Side-chain changes in a minibinder against an SCP2 domain-containing protein

The target is an SCP2 domain-containing protein, possibly a single domain of it: MPVYSSPESFQQVLTEVLSRSQHSDAAHNLRKAQMSVCFVYTQPELVLLMDGKTPTDNGDPIRFQFGPVSSPPDVTFTQLGDVGHRFWSGSLNVPGALARGQIKASGSIAKALKLLPLMPPLFKTYCTVLQEQGMGDLIP

The starting design is a 63-residue minibinder: SEEERRAEKAEIREILRENRDYFFPPDTEASREMRRLLSGNGRLLDFEEFIDAFADKLLERFQ

Co-folded model of the target and the binder:
């Protein structure tokens, strides 16, 4: 049984994480590099774009959106929702997942590898959001 | 082209070196399994062997 039975609950959690993460090194690096990154989840189906290119109205470094993207992102990661949950909770061995094909990736390898080491501080935010929303039992 | 692939691999290897602590963590069970898997023969790759093999795997798997 998937951790998230519907895309709406996954999207709600990720929205809160990204809203809280605008001062992170990952957010600043995506803006500075003018980089866009797309996460494509299945089971449930959800598409997240983290966009460091398009200006935001409030000065946040990352514009994020859910749903189909109109132009190719610099990097796309495609994985099951449960793999995404393990990633965001900090419980996934990411180099191993890439090597074994649990995460399918396209676009710029160099940009992907520069981003990944910056993501761990967001894992703490993800787990905090789960706790606050009464979903702490999903934390691995 | 071969020249473009060689240049891309060199860039990937440099990024892996710059982020050694993330991609080649201290000796753990998961790290050892990965290093043996990438060798293709069960040998435990050292750091430079690992980044060479991992770069090849990434070039193979990215579309």
């Amino acid at each position: 049984m998937p951790v998230y039975s519907s895309p709406e609950s996954f999207q709600q959690v990720l929205t809160e994480v990204l809203s809280r993460s605008q001062h992170s090194d990952a957010a600043h690096n995506l803006r500075k590099a003018q980089m866009s990154v797309c996460f494509v989840y299945t089971q449930p189906e959800l598409v997240l774009l983290m966009d460091g290119k398009t200006p935001t109205d409030n000065g946040d470094p990352i514009r994020f959106q859910f749903g189909p993207v109109s132009s190719p992102p610099d990097v796309t990661f495609t994985q099951l929702g449960d793999v995404g949950h393990r990633f965001w909770s900090g419980s996934l061995n990411v180099p191993g997942a890439l090597a074994r094909g649990q995460i399918k990736a396209s676009g710029s390898i160099a940009k992907a590898l520069k981003l990944l080491p910056l993501m761990p501080p967001l894992f703490k935010t993800y787990c905090t959001v789960l706790q606050e929303q009464g979903m702490g039992d999903l934390i691995p | 082209s071969e020249e473009e692939r060689r240049a891309e691999k060199a860039e990937i290897r440099e990024i892996l070196r710059e982020n050694r602590d993330y991609f080649f963590p201290p000796d753990t069970e998961a790290s050892r399994e990965m290093r043996r898997l990438l060798s293709g023969n069960g040998r435990l790759l050292d750091f430079e062997e690992f980044i060479d093999a991992f770069a090849d795997k990434l070039l193979e798997r990215f579309q």

All structures and binding outcomes here are computed predictions of each variant's interface, not measurements.

Step 1 makes the change Y22M in the starting design, our first reference, and the variant ranks lower. Tyr22 sits in the loop after the binder's first helix and rests against the target's Leu116 and Pro117. Methionine keeps Pro117 and reaches Pro120 but lets go of Leu116, and elsewhere the binder's Met34 parts from the target's Ala99. Aromatic rings often pair well with proline, and a thin, flexible chain probably covers this surface less well. Tyr22 stays.

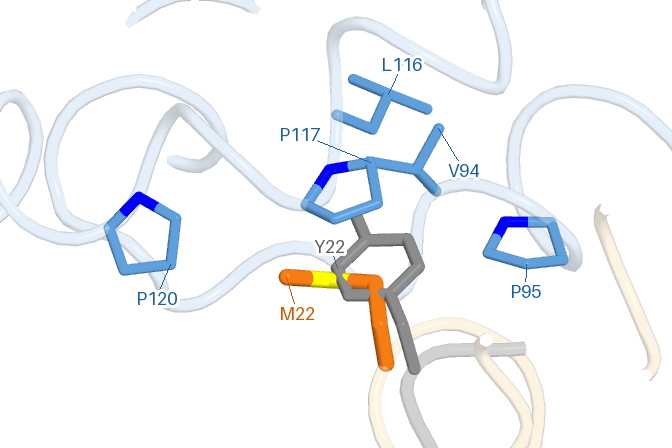
Y22M, with the old side chain gray, the new one orange, and the target's residues, including Leu116, Pro117 and Pro120, blue. Each close-up shows one of several predicted models, with close polar atoms joined by dashes; the text counts only contacts that most of the models share.

Step 2 combines F23Y and L58F, and predicted binding is weaker. In the binder's loop, Tyr23 keeps phenylalanine's contacts with the target's Leu113 and Pro117, adds Pro95, and hydrogen-bonds to the Leu113 backbone. In the third helix, Phe58 meets the same target residues as leucine did: Leu98, Ile109 and Leu113. The contacts do not explain the loss, and this pair alone cannot tell us which change is responsible. The reference is unchanged.

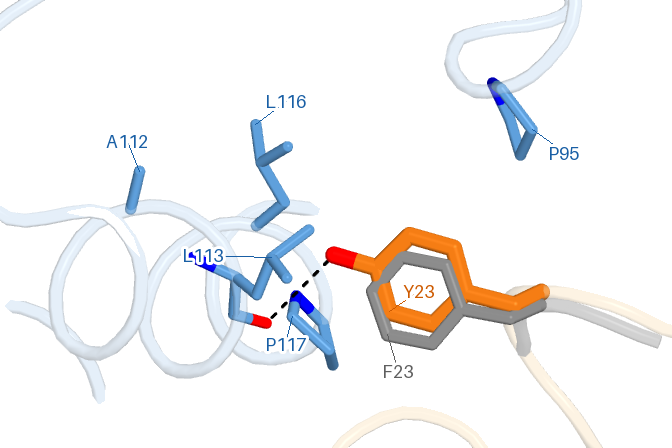
F23Y among the target's Pro95, Leu113 and Pro117.

Step 3 tries R61P, which ranks about the same and is not kept. Arg61, at the end of the binder's third helix, hydrogen-bonds to the backbone of the target's Ala99, whereas proline makes no lasting contact. The neighbouring Phe62 also shifts, leaving the target's Ser108, Ile109 and Ala112 for Lys104. So much rearrangement at so little cost suggests that this end of the binder is forgiving.

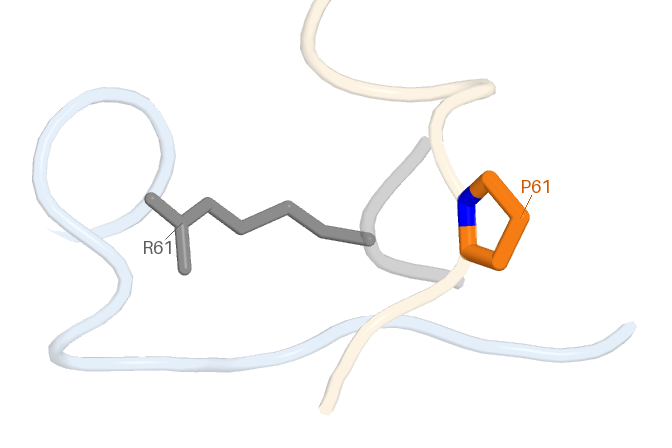
R61P, with the old binder laid onto the new pose and no target residue near enough to be drawn.

In step 4, F54W brings a predicted loss. Phe54, in the binder's third helix, lies against the target's Pro95. Tryptophan keeps that contact, hydrogen-bonds to the Pro95 backbone and extends to the target's Leu113. Added contacts need not mean a better fit, and the double ring may be too broad for this spot. The change is dropped.

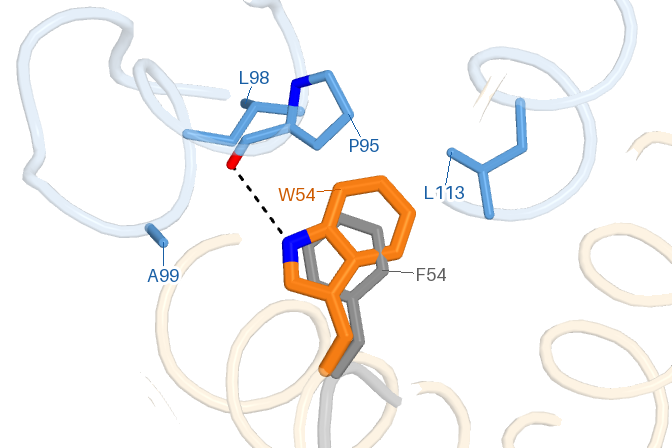
F54W beside the target's Pro95, Leu98, Ala99 and Leu113.

Step 5 makes F23Y alone, and the modelled interface improves. The ring still lies against the target's Leu113 and Pro117, now also meets Pro95, and carries a hydroxyl that can donate the new hydrogen bond to the Leu113 backbone. Elsewhere, the backbone of the binder's Ala30 bonds to the target's Asn93. Any of these additions may help in this particular design, which becomes the reference. Since step 2 differs from it only by L58F, that earlier loss points to Phe58, perhaps too bulky for the space leucine fills.

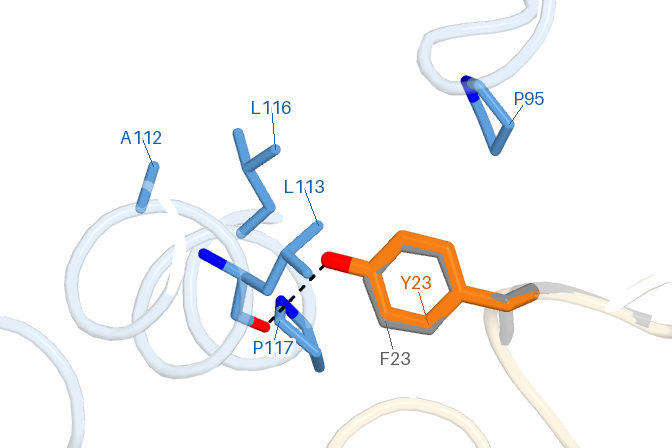
F23Y with the target's Pro95, Ala112, Leu113, Leu116 and Pro117.

Step 6 pairs M34L with F54Y, and the design ranks higher. In the binder's second helix, Met34 touches the target's Pro95, Gly96 and Ala99, and leucine keeps Pro95 and Gly96. Tyr54 stays against Pro95 and adds a hydrogen bond to its backbone. Meanwhile the binder's Ala30 loses its bond to the target's Asn93, and its Leu58 leaves the target's Leu98.

Tryptophan at position 54 also bonds to that backbone yet ranks lower, so the bond is not sufficient in itself. Tyrosine may supply it with less bulk, or leucine may fit more firmly than flexible methionine, but the two effects cannot be separated. Both changes join F23Y in the new reference.

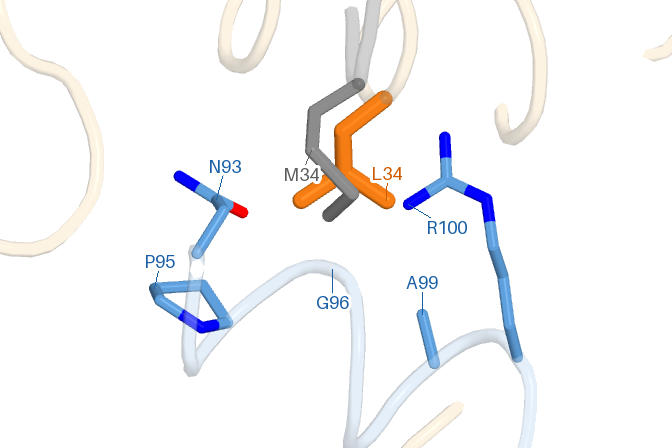
M34L near the target's Pro95, Gly96 and Ala99.

With Y22L in step 7, the modelled interface deteriorates. In the current reference, the binder's Tyr22 spans the target's Pro95, Leu116 and Pro117. Leucine holds Leu116 and Pro117 but misses Pro95, and the binder's Tyr23 slips off Pro117. As with methionine, being hydrophobic does not seem to be enough. The ring may both cover more surface and help position its neighbour, and Tyr22 is retained.

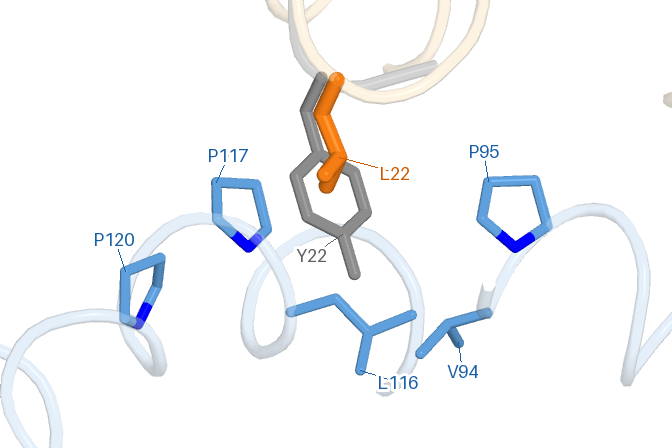
Y22L facing the target's Pro95, Leu116 and Pro117.

Step 8 introduces L16W and Y23F, and predicted binding is far weaker. Leu16, in the binder's first helix, touches the target's Leu113, as does the tryptophan replacing it. Phe23 keeps the ring contacts and adds the target's Leu116, but cannot make tyrosine's hydrogen bond. Farther away, the binder's Glu11 gains a salt bridge to the target's Lys114, while the second helix loses touch with the target's Asn93 and Arg100. Such scattered effects suggest that the binder sits differently, possibly to make room for tryptophan. Neither change is kept.

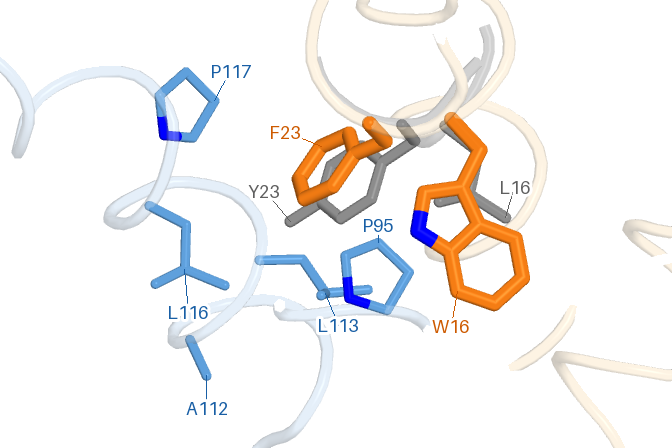
Y23F and L16W around the target's Pro95, Leu113, Leu116 and Pro117.

Step 9, R61L, leaves the ranking essentially unchanged. The binder's Arg61 now lies along the target's Arg100 as well as bonding to the Ala99 backbone, and leucine exchanges these for a nonpolar contact with Ala99. The hydrogen bond again looks dispensable, but without a gain the reference stands.

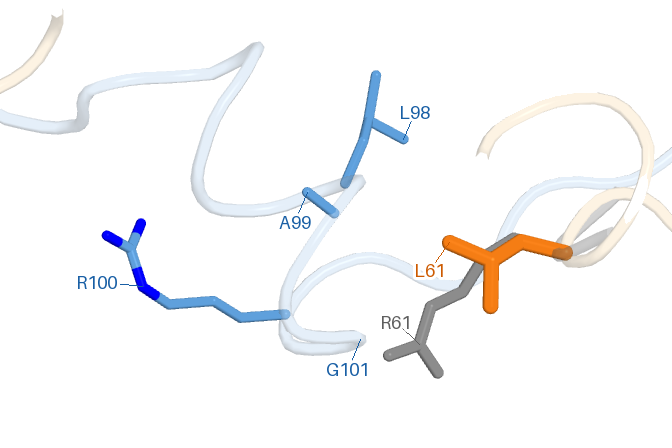
R61L next to the target's Leu98, Ala99, Arg100 and Gly101.

Step 10 tries R61M, and predicted binding holds level. Methionine only grazes the target, from Leu98 to Gly101 and at Ala105, and lacks arginine's hydrogen bond. With proline, leucine and methionine all matching arginine, the binder's position 61 appears to contribute little. Arg61 remains.

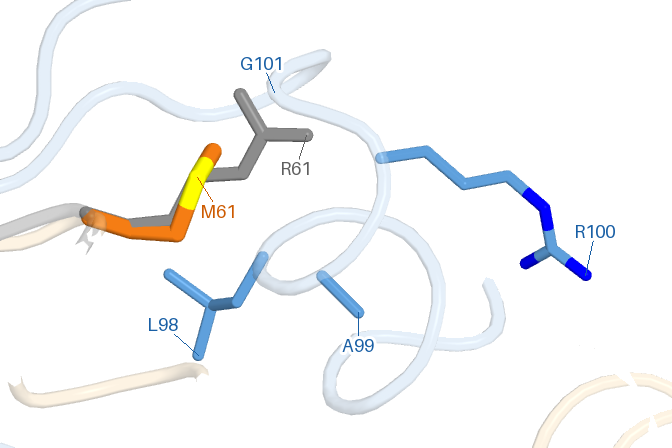
R61M alongside the target's Leu98 to Gly101.

In step 11, F62H produces no clear gain or loss. Phe62, in the binder's tail, lies across the target's Ala105, Ser106, Ser108, Ile109 and Ala112. Histidine instead touches Leu98, Lys104, Ala105 and Ile109, and hydrogen-bonds to the backbones of Leu98 and Ala105. The binder's Leu16 and Leu59 lose their target contacts, while its Leu58 regains the target's Leu98. New polar bonds may roughly offset lost hydrophobic contact. The reference keeps Phe62.

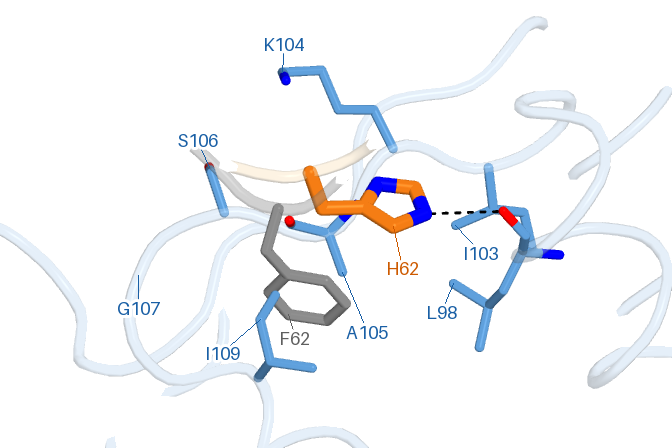
F62H among the target's Leu98, Lys104, Ala105 and Ile109.

Step 12 joins Y22I to Q63L, and the result is a predicted loss. Ile22 reaches only the target's Pro117, giving up Pro95 and Leu116, and the binder's Tyr23 again loses Pro117. At the binder's terminus, Leu63 adds a contact with the target's Ser106 and preserves the hydrogen bond to Ala105, which runs between backbones and needs no particular side chain. Earlier results make position 22 the likelier cause, though it is not isolated here. Both changes are discarded.

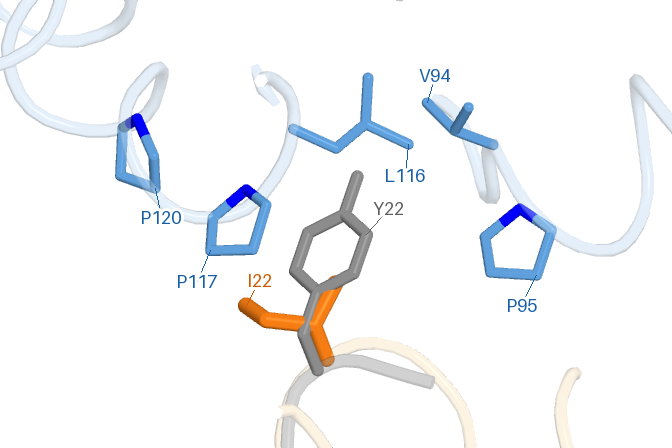
Y22I by the target's Pro95, Leu116 and Pro117.

Step 13, with Y23M and F62S, ranks lower than the reference and is set aside. Met23 touches only the target's Pro95, losing Leu113, Pro117 and the backbone hydrogen bond. Ser62 keeps only Ile109 from the target patch that phenylalanine covers. The binder's Asn19 also leaves the target's Pro117, and a new salt bridge from the binder's Glu11 to the target's Lys114 does not rescue the design. Removing either ring could account for the loss.

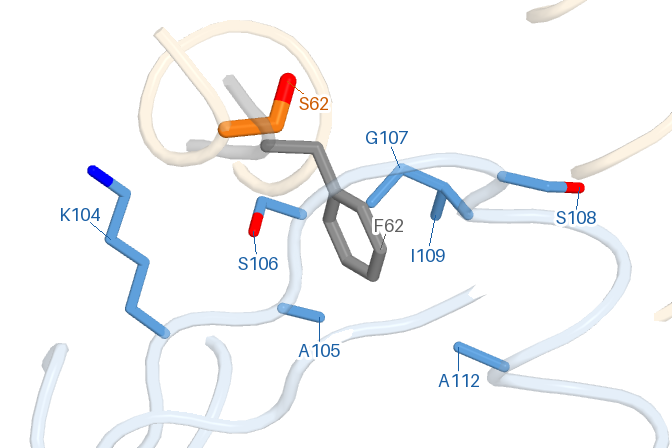
F62S against the target's Lys104 to Ile109 and Ala112.

Step 14 makes Y23E, and predicted binding weakens. Glutamate merely brushes the target's Pro95 and Leu113, with no hydrogen bond or Pro117 contact, and the binder's Tyr54 loses its bond to the Pro95 backbone. A charged group is costly to remove from water, and this proline and leucine surface probably offers it little in return. Tyr23 stays.

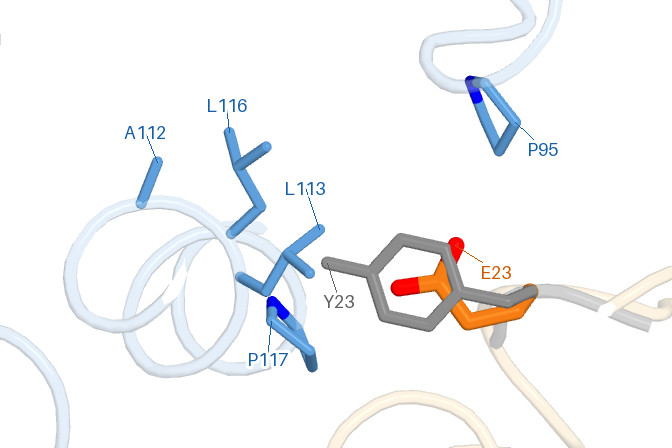
Y23E near the target's Pro95, Leu113 and Pro117.

Step 15 makes Y23F alone, and the variant ranks about level with the reference, which is kept. Phenylalanine touches the target's Pro95, Leu113 and Pro117 just as tyrosine does, lacking only the hydrogen bond. This qualifies step 5: the ring seems to matter most, and the hydroxyl's value depends on the surrounding design. One possible reason is that phenylalanine reaches Pro95 here, which it does not in the starting design. The result also points to L16W as the main source of the large loss in step 8.

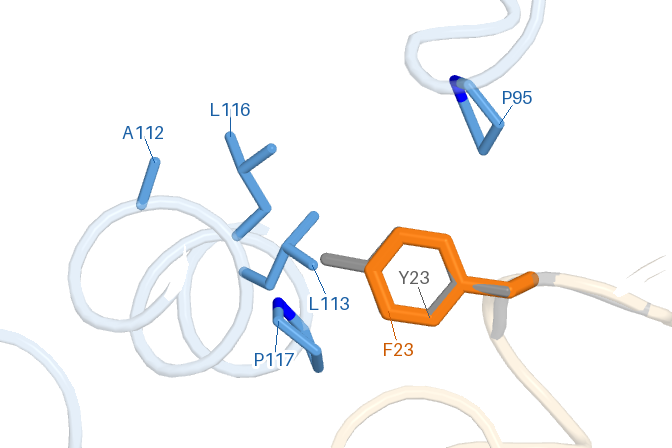
Y23F with the target's Pro95, Leu113, Leu116 and Pro117.

Step 16 combines R32L and L37E, and the modelled interface is neither better nor worse. Both sit in the binder's second helix. Position 32 has no persistent target contact as either residue. Leu37 leans on the target's Arg100, and glutamate keeps that contact while adding a salt bridge. Ion pairs open to water often yield little net benefit, which may be the case here. Neither change is carried forward.

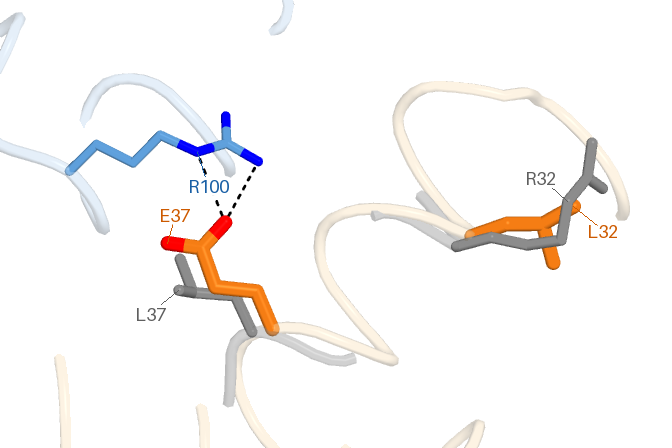
L37E and R32L, with the target's Arg100.

Step 17 applies Y22D and L58I, giving a large predicted loss. Asp22 retains only the target's Pro117. Ile58 touches the target's Leu98 in place of Ile109 and Leu113, and the binder's Leu16 also comes away from Leu113. Short, charged aspartate is probably a poor substitute for the ring, and isoleucine, branching close to the backbone, may not reach where leucine does. Their shares of the loss are unknown, and the reference stands.

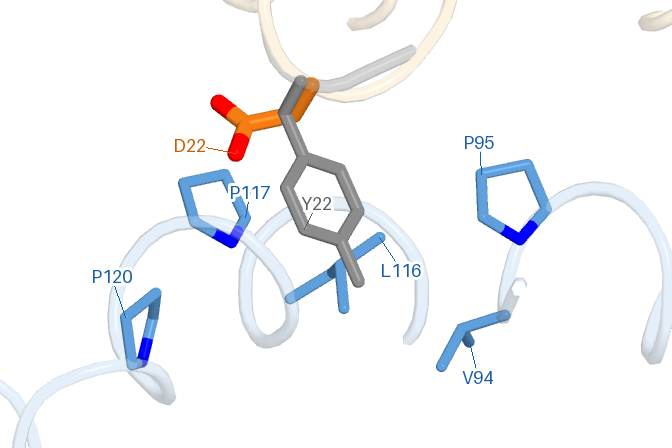
Y22D opposite the target's Pro95, Leu116 and Pro117.

In step 18, I15V and L16E together rank far lower. In the reference's first helix, Ile15 contacts the target's Ala110, Leu113 and Lys114, and Leu16 also meets Leu113. The variant cannot be placed reliably on the target, so its contacts are unknown. Putting a charge against Leu113 while shortening the adjacent hydrophobic side chain plausibly disrupts the centre of the interface, but neither change is tested alone. Both are rejected.

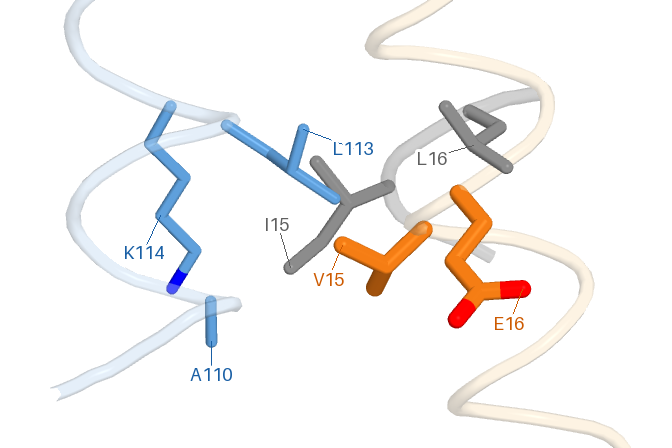
I15V and L16E, with the variant laid onto the earlier design's pose beside the target's Ala110, Leu113 and Lys114.

Step 19 tries L59M, and predicted binding is much the same. In the binder's third helix, leucine and methionine both rest on the target's Ile109, suggesting that this position accepts either hydrophobic shape. Leu59 remains.

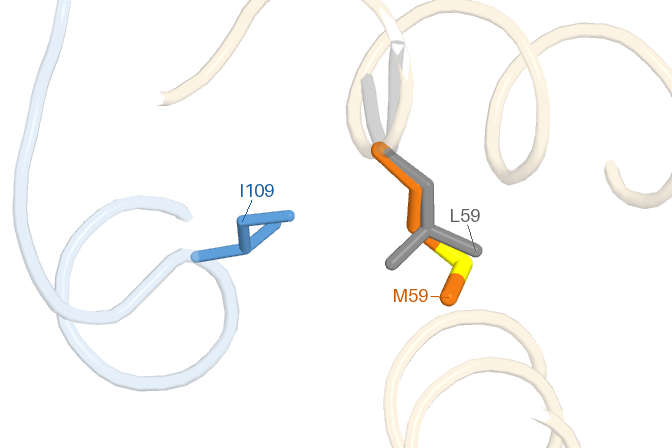
L59M beside the target's Ile109.

The best design overall is the reference from step 6, carrying F23Y, M34L and F54Y. It ranks far higher than the start, and its interface is predicted with confidence. Its sequence is: SEEERRAEKAEIREILRENRDYYFPPDTEASRELRRLLSGNGRLLDFEEFIDAYADKLLERFQ

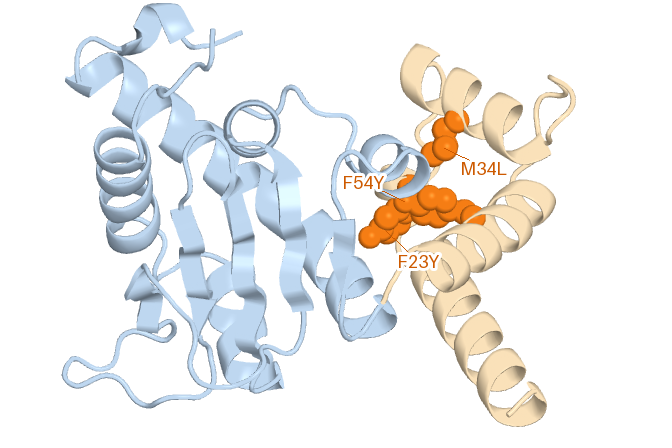
The whole final complex, with the target pale blue, the binder pale orange, and the side chains that differ from the start as orange spheres.

The predictions favor a binder that covers the target's Ile109 and Leu113 with aliphatic side chains and its Pro95, Leu116 and Pro117 with aromatic rings. The binder's Ile12, Ile15, Leu16, Leu58 and Leu59 do the first job, although Ile12 is never varied. Leucine is favored at 16 and 58: larger aromatics appear harmful there, and the pairs containing Glu16 or Ile58 rank far lower.

For the second job, the binder's loop does best with tyrosine at 22 and tyrosine or phenylalanine at 23. Every variant lacking a ring at either position ranks lower. Around the target's Pro95, the predictions favor the binder's Leu34 and Tyr54 as a pair, and disfavor tryptophan at 54. The edges are more tolerant, with varied residues accepted at binder position 61, histidine at 62 and methionine at 59. Extra hydrogen bonds and salt bridges bring no dependable predicted gain, so the favored course is to preserve the nonpolar fit and keep charge and excess bulk out of it.